Side-chain replacements in a nanobody designed against ribosomal protein uL18

The starting design was a 125-residue nanobody (VHH), placed with its CDR2 and CDR3 loops against the end of a helix and the following loop in large ribosomal subunit protein uL18 of Acholeplasma laidlawii. All structures and binding changes described here were computed, not measured.

Target sequence: MINKKSSNETRQKRHLRIRKHVIGTPDRPRLNVFRSNTAIYVQIINDETHNTLTSANTKELKVGANIEGAAALGKAVAEQALKLGITKVVFDRGGYLYHGRIKALADAARAAGLEF

Starting nanobody sequence: QVQLQESGGGLVQAGGSLRLSCAASGRTDSTKVYGWFRQAPGKEREFVATITSSGSFTYYTDSVKGRFTISRDNAKNTVYLQMNSLKPDDTAVYYCAAKVRPGRPVEEVNAYNYWGQGTQVTVSS

Predicted structure:
Amino acid sequence: MINKKSSNETRQKRHLRIRKHVIGTPDRPRLNVFRSNTAIYVQIINDETHNTLTSANTKELKVGANIEGAAALGKAVAEQALKLGITKVVFDRGGYLYHGRIKALADAARAAGLEF
Amino acid sequence: QVQLQESGGGLVQAGGSLRLSCAASGRTDSTKVYGWFRQAPGKEREFVATITSSGSFTYYTDSVKGRFTISRDNAKNTVYLQMNSLKPDDTAVYYCAAKVRPGRPVEEVNAYNYWGQGTQVTVSS
Repeated sequence: MINKKSSNETRQKRHLRIRKHVIGTPDRPRLNVFRSNTAIYVQIINDETHNTLTSANTKELKVGANIEGAAALGKAVAEQALKLGITKVVFDRGGYLYHGRIKALADAARAAGLEF
Repeated sequence: QVQLQESGGGLVQAGGSLRLSCAASGRTDSTKVYGWFRQAPGKEREFVATITSSGSFTYYTDSVKGRFTISRDNAKNTVYLQMNSLKPDDTAVYYCAAKVRPGRPVEEVNAYNYWGQGTQVTVSS
């Protein structure tokens, strides 16, 4: 019997596959992206200690969950990371496709000086 | 195993400019960021500016923003601090520092693993 899955369940399944190969370390923590209905969230995570090193979201920045807001978010989290001496990350696109808002976030983070 | 040597300090009139240099040598490939700190007589060493090893990110303490510029020449493995519009309050020994590990904020003295010997900057009124 084949059950139809929601788009969120399909995304979560992709994310589990990504997580098998995307692991954050203290020297190269994981930059993770999640989208809710109204906001975009990012965290930088040390998977060895299970600690969030820093985080940001579009609501705190008072920007929209759109391409422009995603770029602002990418810049903000990259600057926060760099102020902690975190210069390299492994990017975890969260099971989302790499375009639109996710791409804008990543491009802005790279432009701000974060390497991945 | 990183060695840092500052140069370019001296006496300058208020409103003047000075460029400090920090030559880095040894095993510099593990360095994440370089920083400039300063210490006035009787005061603790304080953060001035930082730059990533790639040169792509810079960060400054508020009192020097718009007046000081940190930069890096990768070919010469040298970090610079261009200091403009100098004030008597900028008088201090300036230290170059290198941070090889992430984690602690770049403003913290204890975040840096290697230090130069310092160069004196004196700003007369």

Numbering runs sequentially along each chain, without an antibody scheme, and residues belong to the nanobody unless marked as the target's. In CDR2, F57 and Y59 rested on the target's helical L82 and K83, respectively, and T52 on target loop residue T87. In CDR3, P102 lay against target I86, P105 against target L84, and V106 against target K83. Main-chain hydrogen bonds joined G103 to target L84 and V106 to target K83. Each variant was made from, and compared with, the parent, meaning the best design up to that point.

The first variant, T52E/Y59N/P102D, was predicted to bind much more weakly. It could not be placed reliably on the target. Residues that had packed against target T87, K83 and I86 all became charged or polar, which probably sacrificed nonpolar contact.

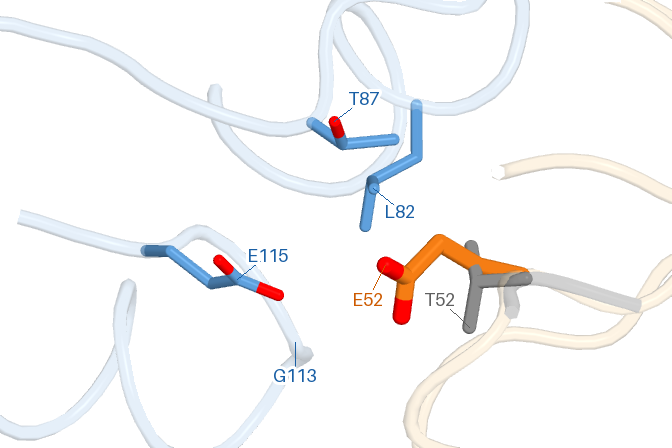
T52E overlaid on the parent's pose near target L82, T87 and E115, with the old side chain gray, the new one orange and target residues blue. In every panel, a dashed line is a polar contact in that particular model; the text follows the consensus of the predictions, so the two can differ.

With Y59A/G103I/P105D, the modelled interface deteriorated sharply. No dependable pose emerged. The replacements removed the ring lying on target K83, added bulk where the backbone bonded to target L84, and put a charge where proline had met that leucine; any of these could have been responsible.

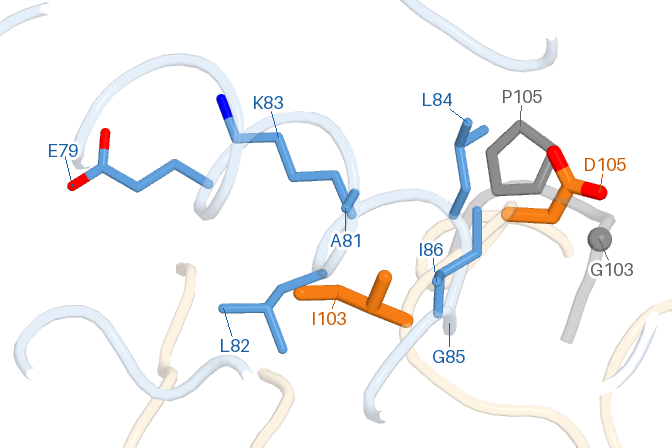
G103I and P105D overlaid on the parent's pose beside target residues L82 to I86.

K32T/T52H/V106I was predicted to bind more tightly and became the parent. H52 kept the contact with target T87, reached target L82 and hydrogen-bonded to its backbone. An imidazole can both pack and donate a hydrogen bond, which plausibly suits a helix end, where carbonyls are exposed. I106 preserved the valine's contacts with target K83, while T32 in CDR1 remained peripheral. No replacement could be credited alone.

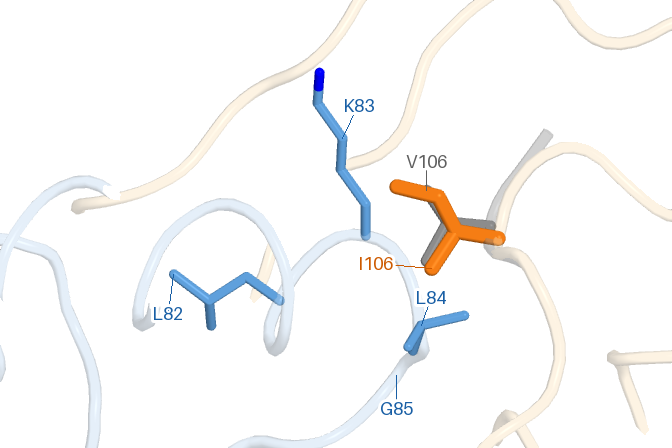
V106I beside target L82, K83, L84 and G85.

I106S alone greatly weakened predicted binding. The model found no convincing pose. Serine retains the backbone atoms that had bonded to target K83, so the likely loss was the branched nonpolar side chain, which had covered part of that lysine and may have steadied CDR3.

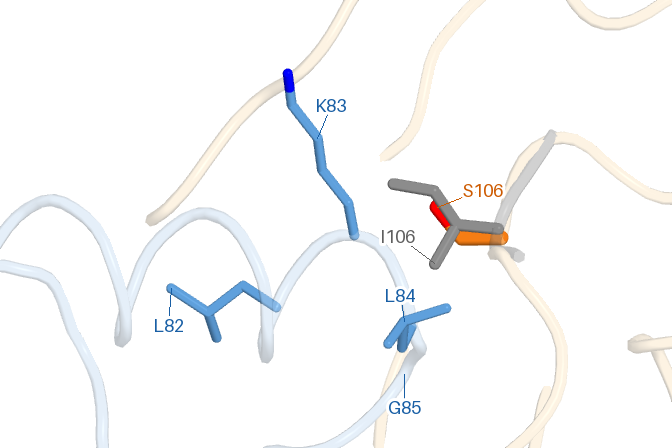
I106S overlaid on the parent's pose beside target residues L82 to G85.

V100I/R101D/I106V left predicted binding about the same, and the parent was retained. V106 engaged target K83 as isoleucine had, suggesting that either residue could serve. Position 100 lost its contact with target G85 and position 101 its faint one with target L84, while hydrogen bonds appeared from T32 to target T87 and from S53 to target E115. Gains and losses may have cancelled.

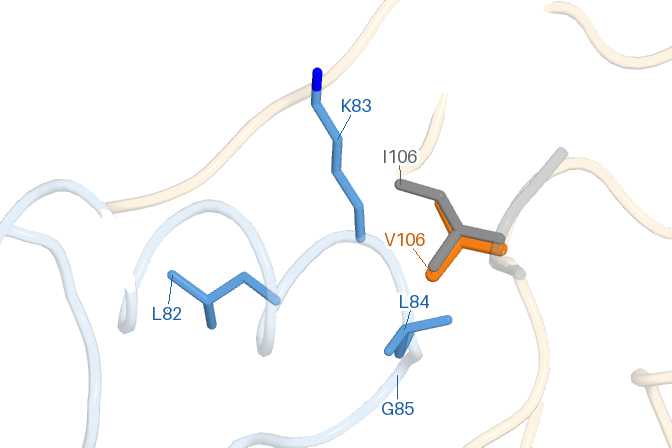
I106V beside target residues L82 to G85.

The modelled interface deteriorated with F57V/Y59Q/V100Y. V57 still met target L82, but Q59 exchanged packing on target K83 for a hydrogen bond to the backbone of target L82. Y100 left target G85 and only grazed target D27. The new bond apparently did not make up for the lost packing.

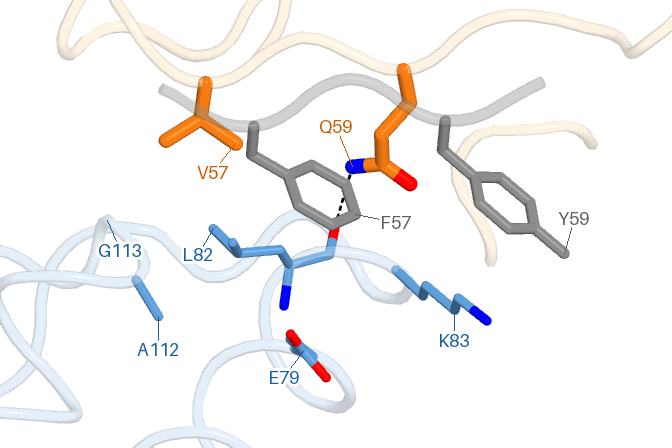
F57V and Y59Q near target E79, L82 and K83.

For V33M/F57P/I106M, predicted binding fell steeply. The pose was too uncertain to assign contacts. Proline removed the ring on target L82 and may have distorted CDR2, while flexible methionines replaced branched residues at 106, against target K83, and at 33, near target T87.

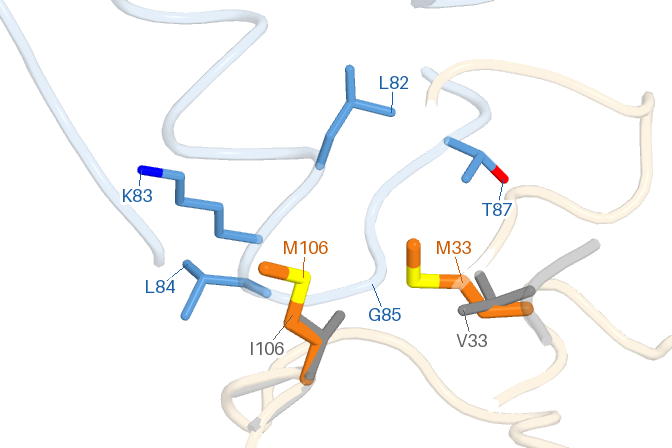
I106M and V33M near target residues L82 to G85 and T87.

The single replacement S54G improved the modelled interface and was carried forward. The CDR2 serine had made no lasting contact, and glycine only brushed target E115, but the hydrogen bonds from T32 to target T87 and S53 to target E115 formed. Glycine may have let the loop settle more favorably. Both bonds had also appeared in V100I/R101D/I106V without net benefit, so they may not be the whole explanation.

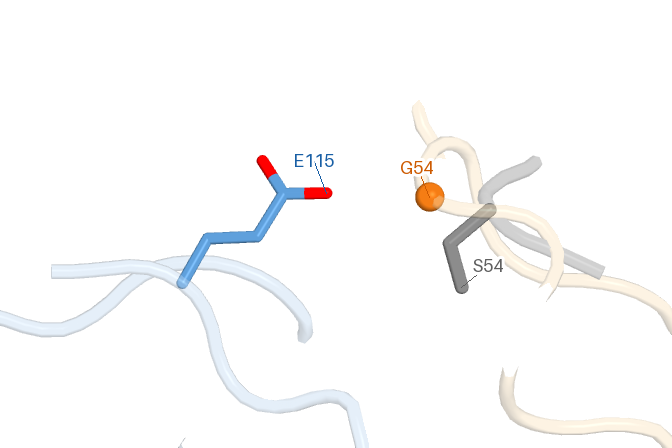
S54G near target E115.

T32E/S53Y/G103L was predicted to bind far more weakly. E32 still hydrogen-bonded to target T87, but Y53 lost the bond to target E115, and L103 packed on target I86 instead of pairing with the backbone of target L84. H52 also lost its bond to target L82, and P105 its contact with target L84. Bulk at 53 or 103 may have unseated these neighbors.

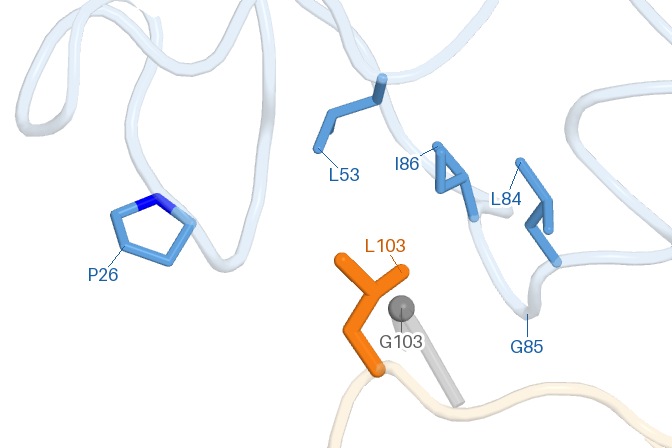
G103L near target L53, L84 and I86, with the parent overlaid on the variant's pose.

P102K/G103I/P105Y weakened predicted binding. The nanobody shifted, with K102 only skimming target L84, I103 lying against target L53 and I86, and Y105 against target K83 and L84. T31 reached target D27 and K99 bonded to the backbone of target L84, but the main-chain bond at 103 and the bonds from T32 and S53 were lost. D29 also approached the like-charged target D27. The added packing seemingly came at the expense of the original alignment.

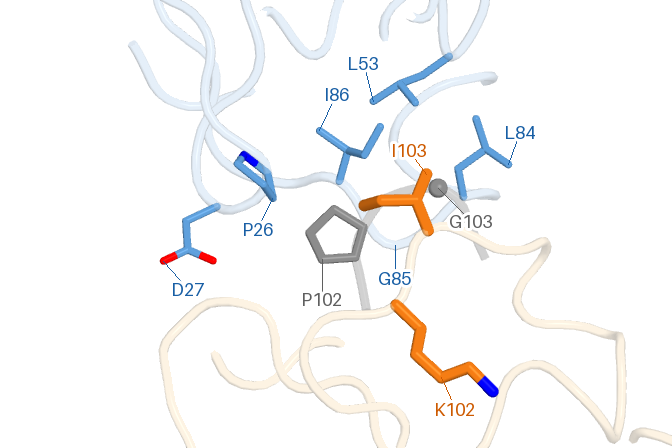
G103I and P102K near target D27, L53, L84 and I86.

Predicted binding tightened with T32P/K99M/P102I, which became the parent. Where proline had made only glancing contacts, I102 packed against target D27, P29, G85 and I86, plausibly filling a largely nonpolar patch between the target's loops. Y59 gained a hydrogen bond to target K83, and I106 reached target L84. P32 and M99 made only marginal contact. The bonds from positions 32 and 53 disappeared, as did a main-chain bond between R104 and target L84 and the packing of H52 on target T87. I102 offered the clearest explanation, although it was not tested alone.

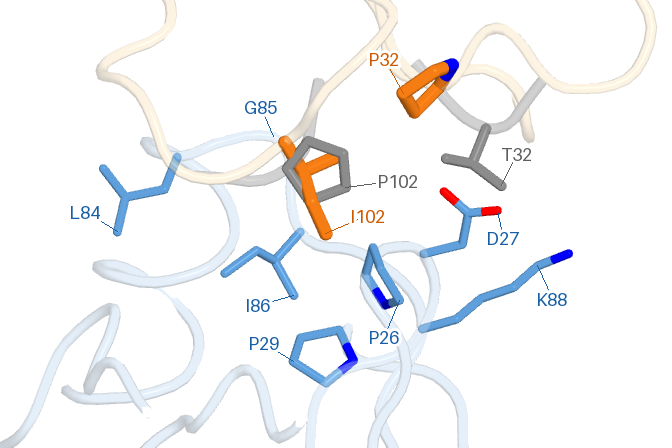
P102I and T32P with target D27, P29, G85, I86 and K88.

H52Y/F57G/P105R was predicted to bind more weakly. Y52 kept the bond to the backbone of target L82 but lacked the histidine's hydrogen bond to target T87. G57 no longer reached target L82, and R105 traded packing on target L84 for a position near the positive charge of target K83. I106 also left target L84. A new bond from S56 to the backbone of target G113 apparently did not compensate.

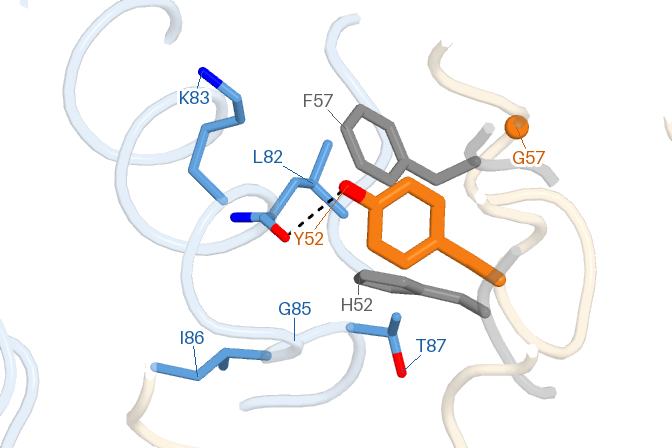
H52Y and F57G near target L82, G85 and T87.

E107Q produced no appreciable change in predicted binding and was not kept. The CDR3 glutamate's salt bridge with target K83 gave way to a faint contact, and Y59 lost its hydrogen bond to the same lysine. These polar interactions seemed to contribute little, perhaps because water competes well for an exposed charge.

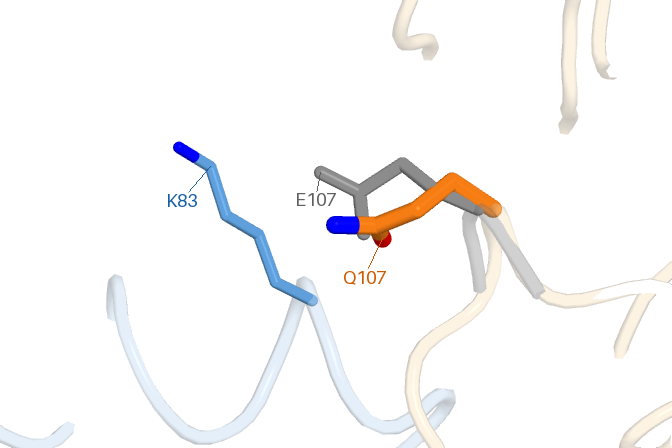
E107Q beside target K83.

The modelled interface deteriorated severely with H52Y/Y59F/I106R. No reliable complex was obtained. Y52 had been compatible with a defined pose in the earlier variant, and F59 kept an aromatic ring. Suspicion therefore fell mainly on R106, which put a positive charge where isoleucine had packed on target K83 and L84, although its effect was not isolated.

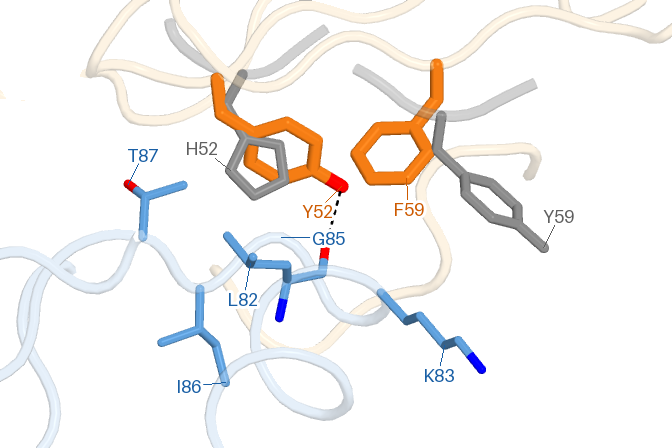
H52Y and Y59F overlaid on the parent's pose near target L82, K83 and T87.

V33T/S56G/F57Y was predicted to bind much more weakly. Y57 still lay on target L82, but T33 drew back from target G85 and G56 lost its slight contacts with target T87 and E115. H52 packed on target T87 instead of bonding to it, Y59 lost its bond to target K83, and I106 left target L84. These modest changes did not readily explain so large a decline.

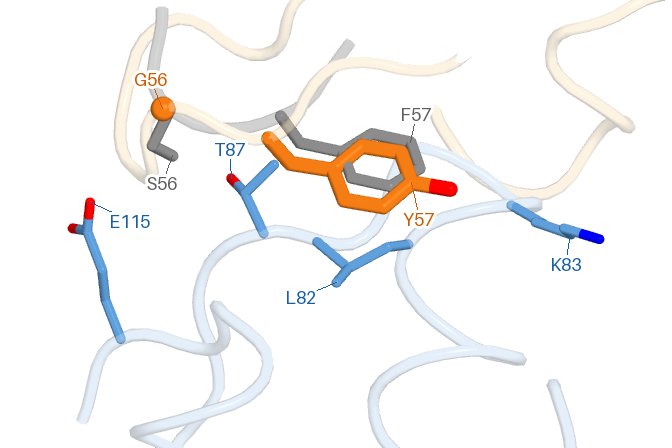
F57Y and S56G near target L82, K83, T87 and E115.

G103S on its own caused a large drop in predicted binding. Serine kept the main-chain bond to target L84 and touched target L53, and R104 regained its bond to target L84. However, I102 lost contact with target P29, and Y59 lost its bond to target K83. The contacts only partly accounted for the result. The loop may need a conformation or close approach best afforded by glycine, consistent with the leucine and isoleucine variants at this position.

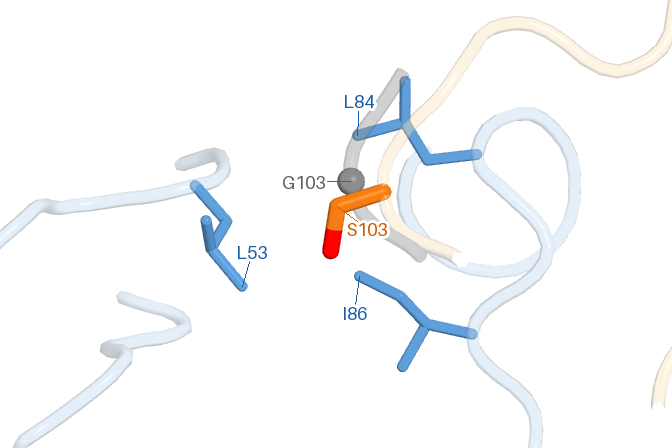
G103S beside target L53, L84 and I86.

With F57L/Y59R/P105R, the modelled interface deteriorated greatly. L57 maintained contact with target L82. R59 still packed on target K83 but replaced a hydrogen bond with a close approach of like charges, while R105 kept little of the proline's contact with target L84. H52 lost its packing on target G85 and its bond to target T87. Repulsion around the target's lysine was a likely contributor.

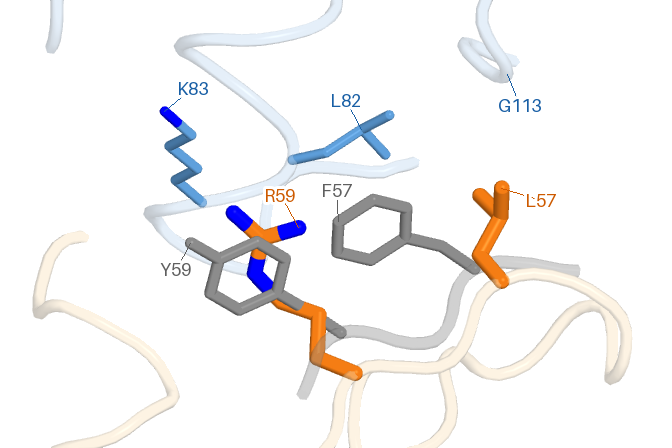
F57L and Y59R near target L82, K83 and G113.

M99G/I102P/E107D was predicted to bind more weakly. P102 packed only on target I86, giving up target D27, P29 and G85, while G99 and the shorter D107 made no persistent contact. R104 regained its bond to target L84, but Y59 lost its bond to target K83 and I106 left target L84. Since E107Q had removed the salt bridge at little cost, reduced packing was the more probable cause.

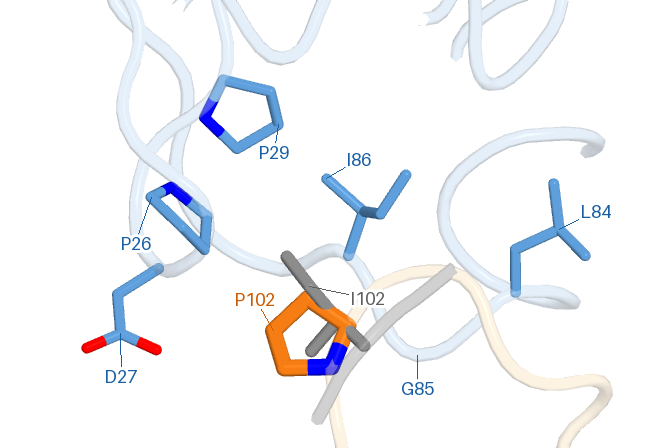
I102P near target D27, P29, G85 and I86.

The best design overall was the parent obtained with T32P/K99M/P102I, which differed from the start by K32P, T52H, S54G, K99M, P102I and V106I. It was predicted to bind much more tightly than the starting nanobody, with moderate confidence in the modelled interface.

Final nanobody sequence: QVQLQESGGGLVQAGGSLRLSCAASGRTDSTPVYGWFRQAPGKEREFVATIHSGGSFTYYTDSVKGRFTISRDNAKNTVYLQMNSLKPDDTAVYYCAAMVRIGRPIEEVNAYNYWGQGTQVTVSS

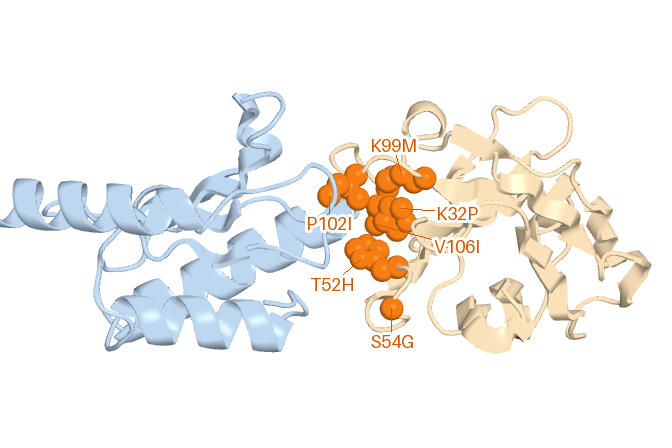
The whole final complex, with the target pale blue, the nanobody pale orange and side chains differing from the start as orange spheres.

For this target, the predictions favored close packing and backbone hydrogen bonds along target residues L82 to T87. The clearest preferences, supported by single replacements, were for glycine at 103, where the backbone meets target L84, a branched nonpolar residue rather than serine at 106, against target K83, and glycine rather than serine at 54. Combined replacements further pointed to histidine at 52 between target L82 and T87, isoleucine at 102 against target P29 and I86, phenylalanine at 57 on target L82, tyrosine at 59 on target K83, and proline at 105 on target L84. The salt bridge from 107 appeared dispensable. The predictions disfavored any side chain tried at 103, positive charges near target K83, and the exchange of nonpolar packing residues for small polar or charged ones.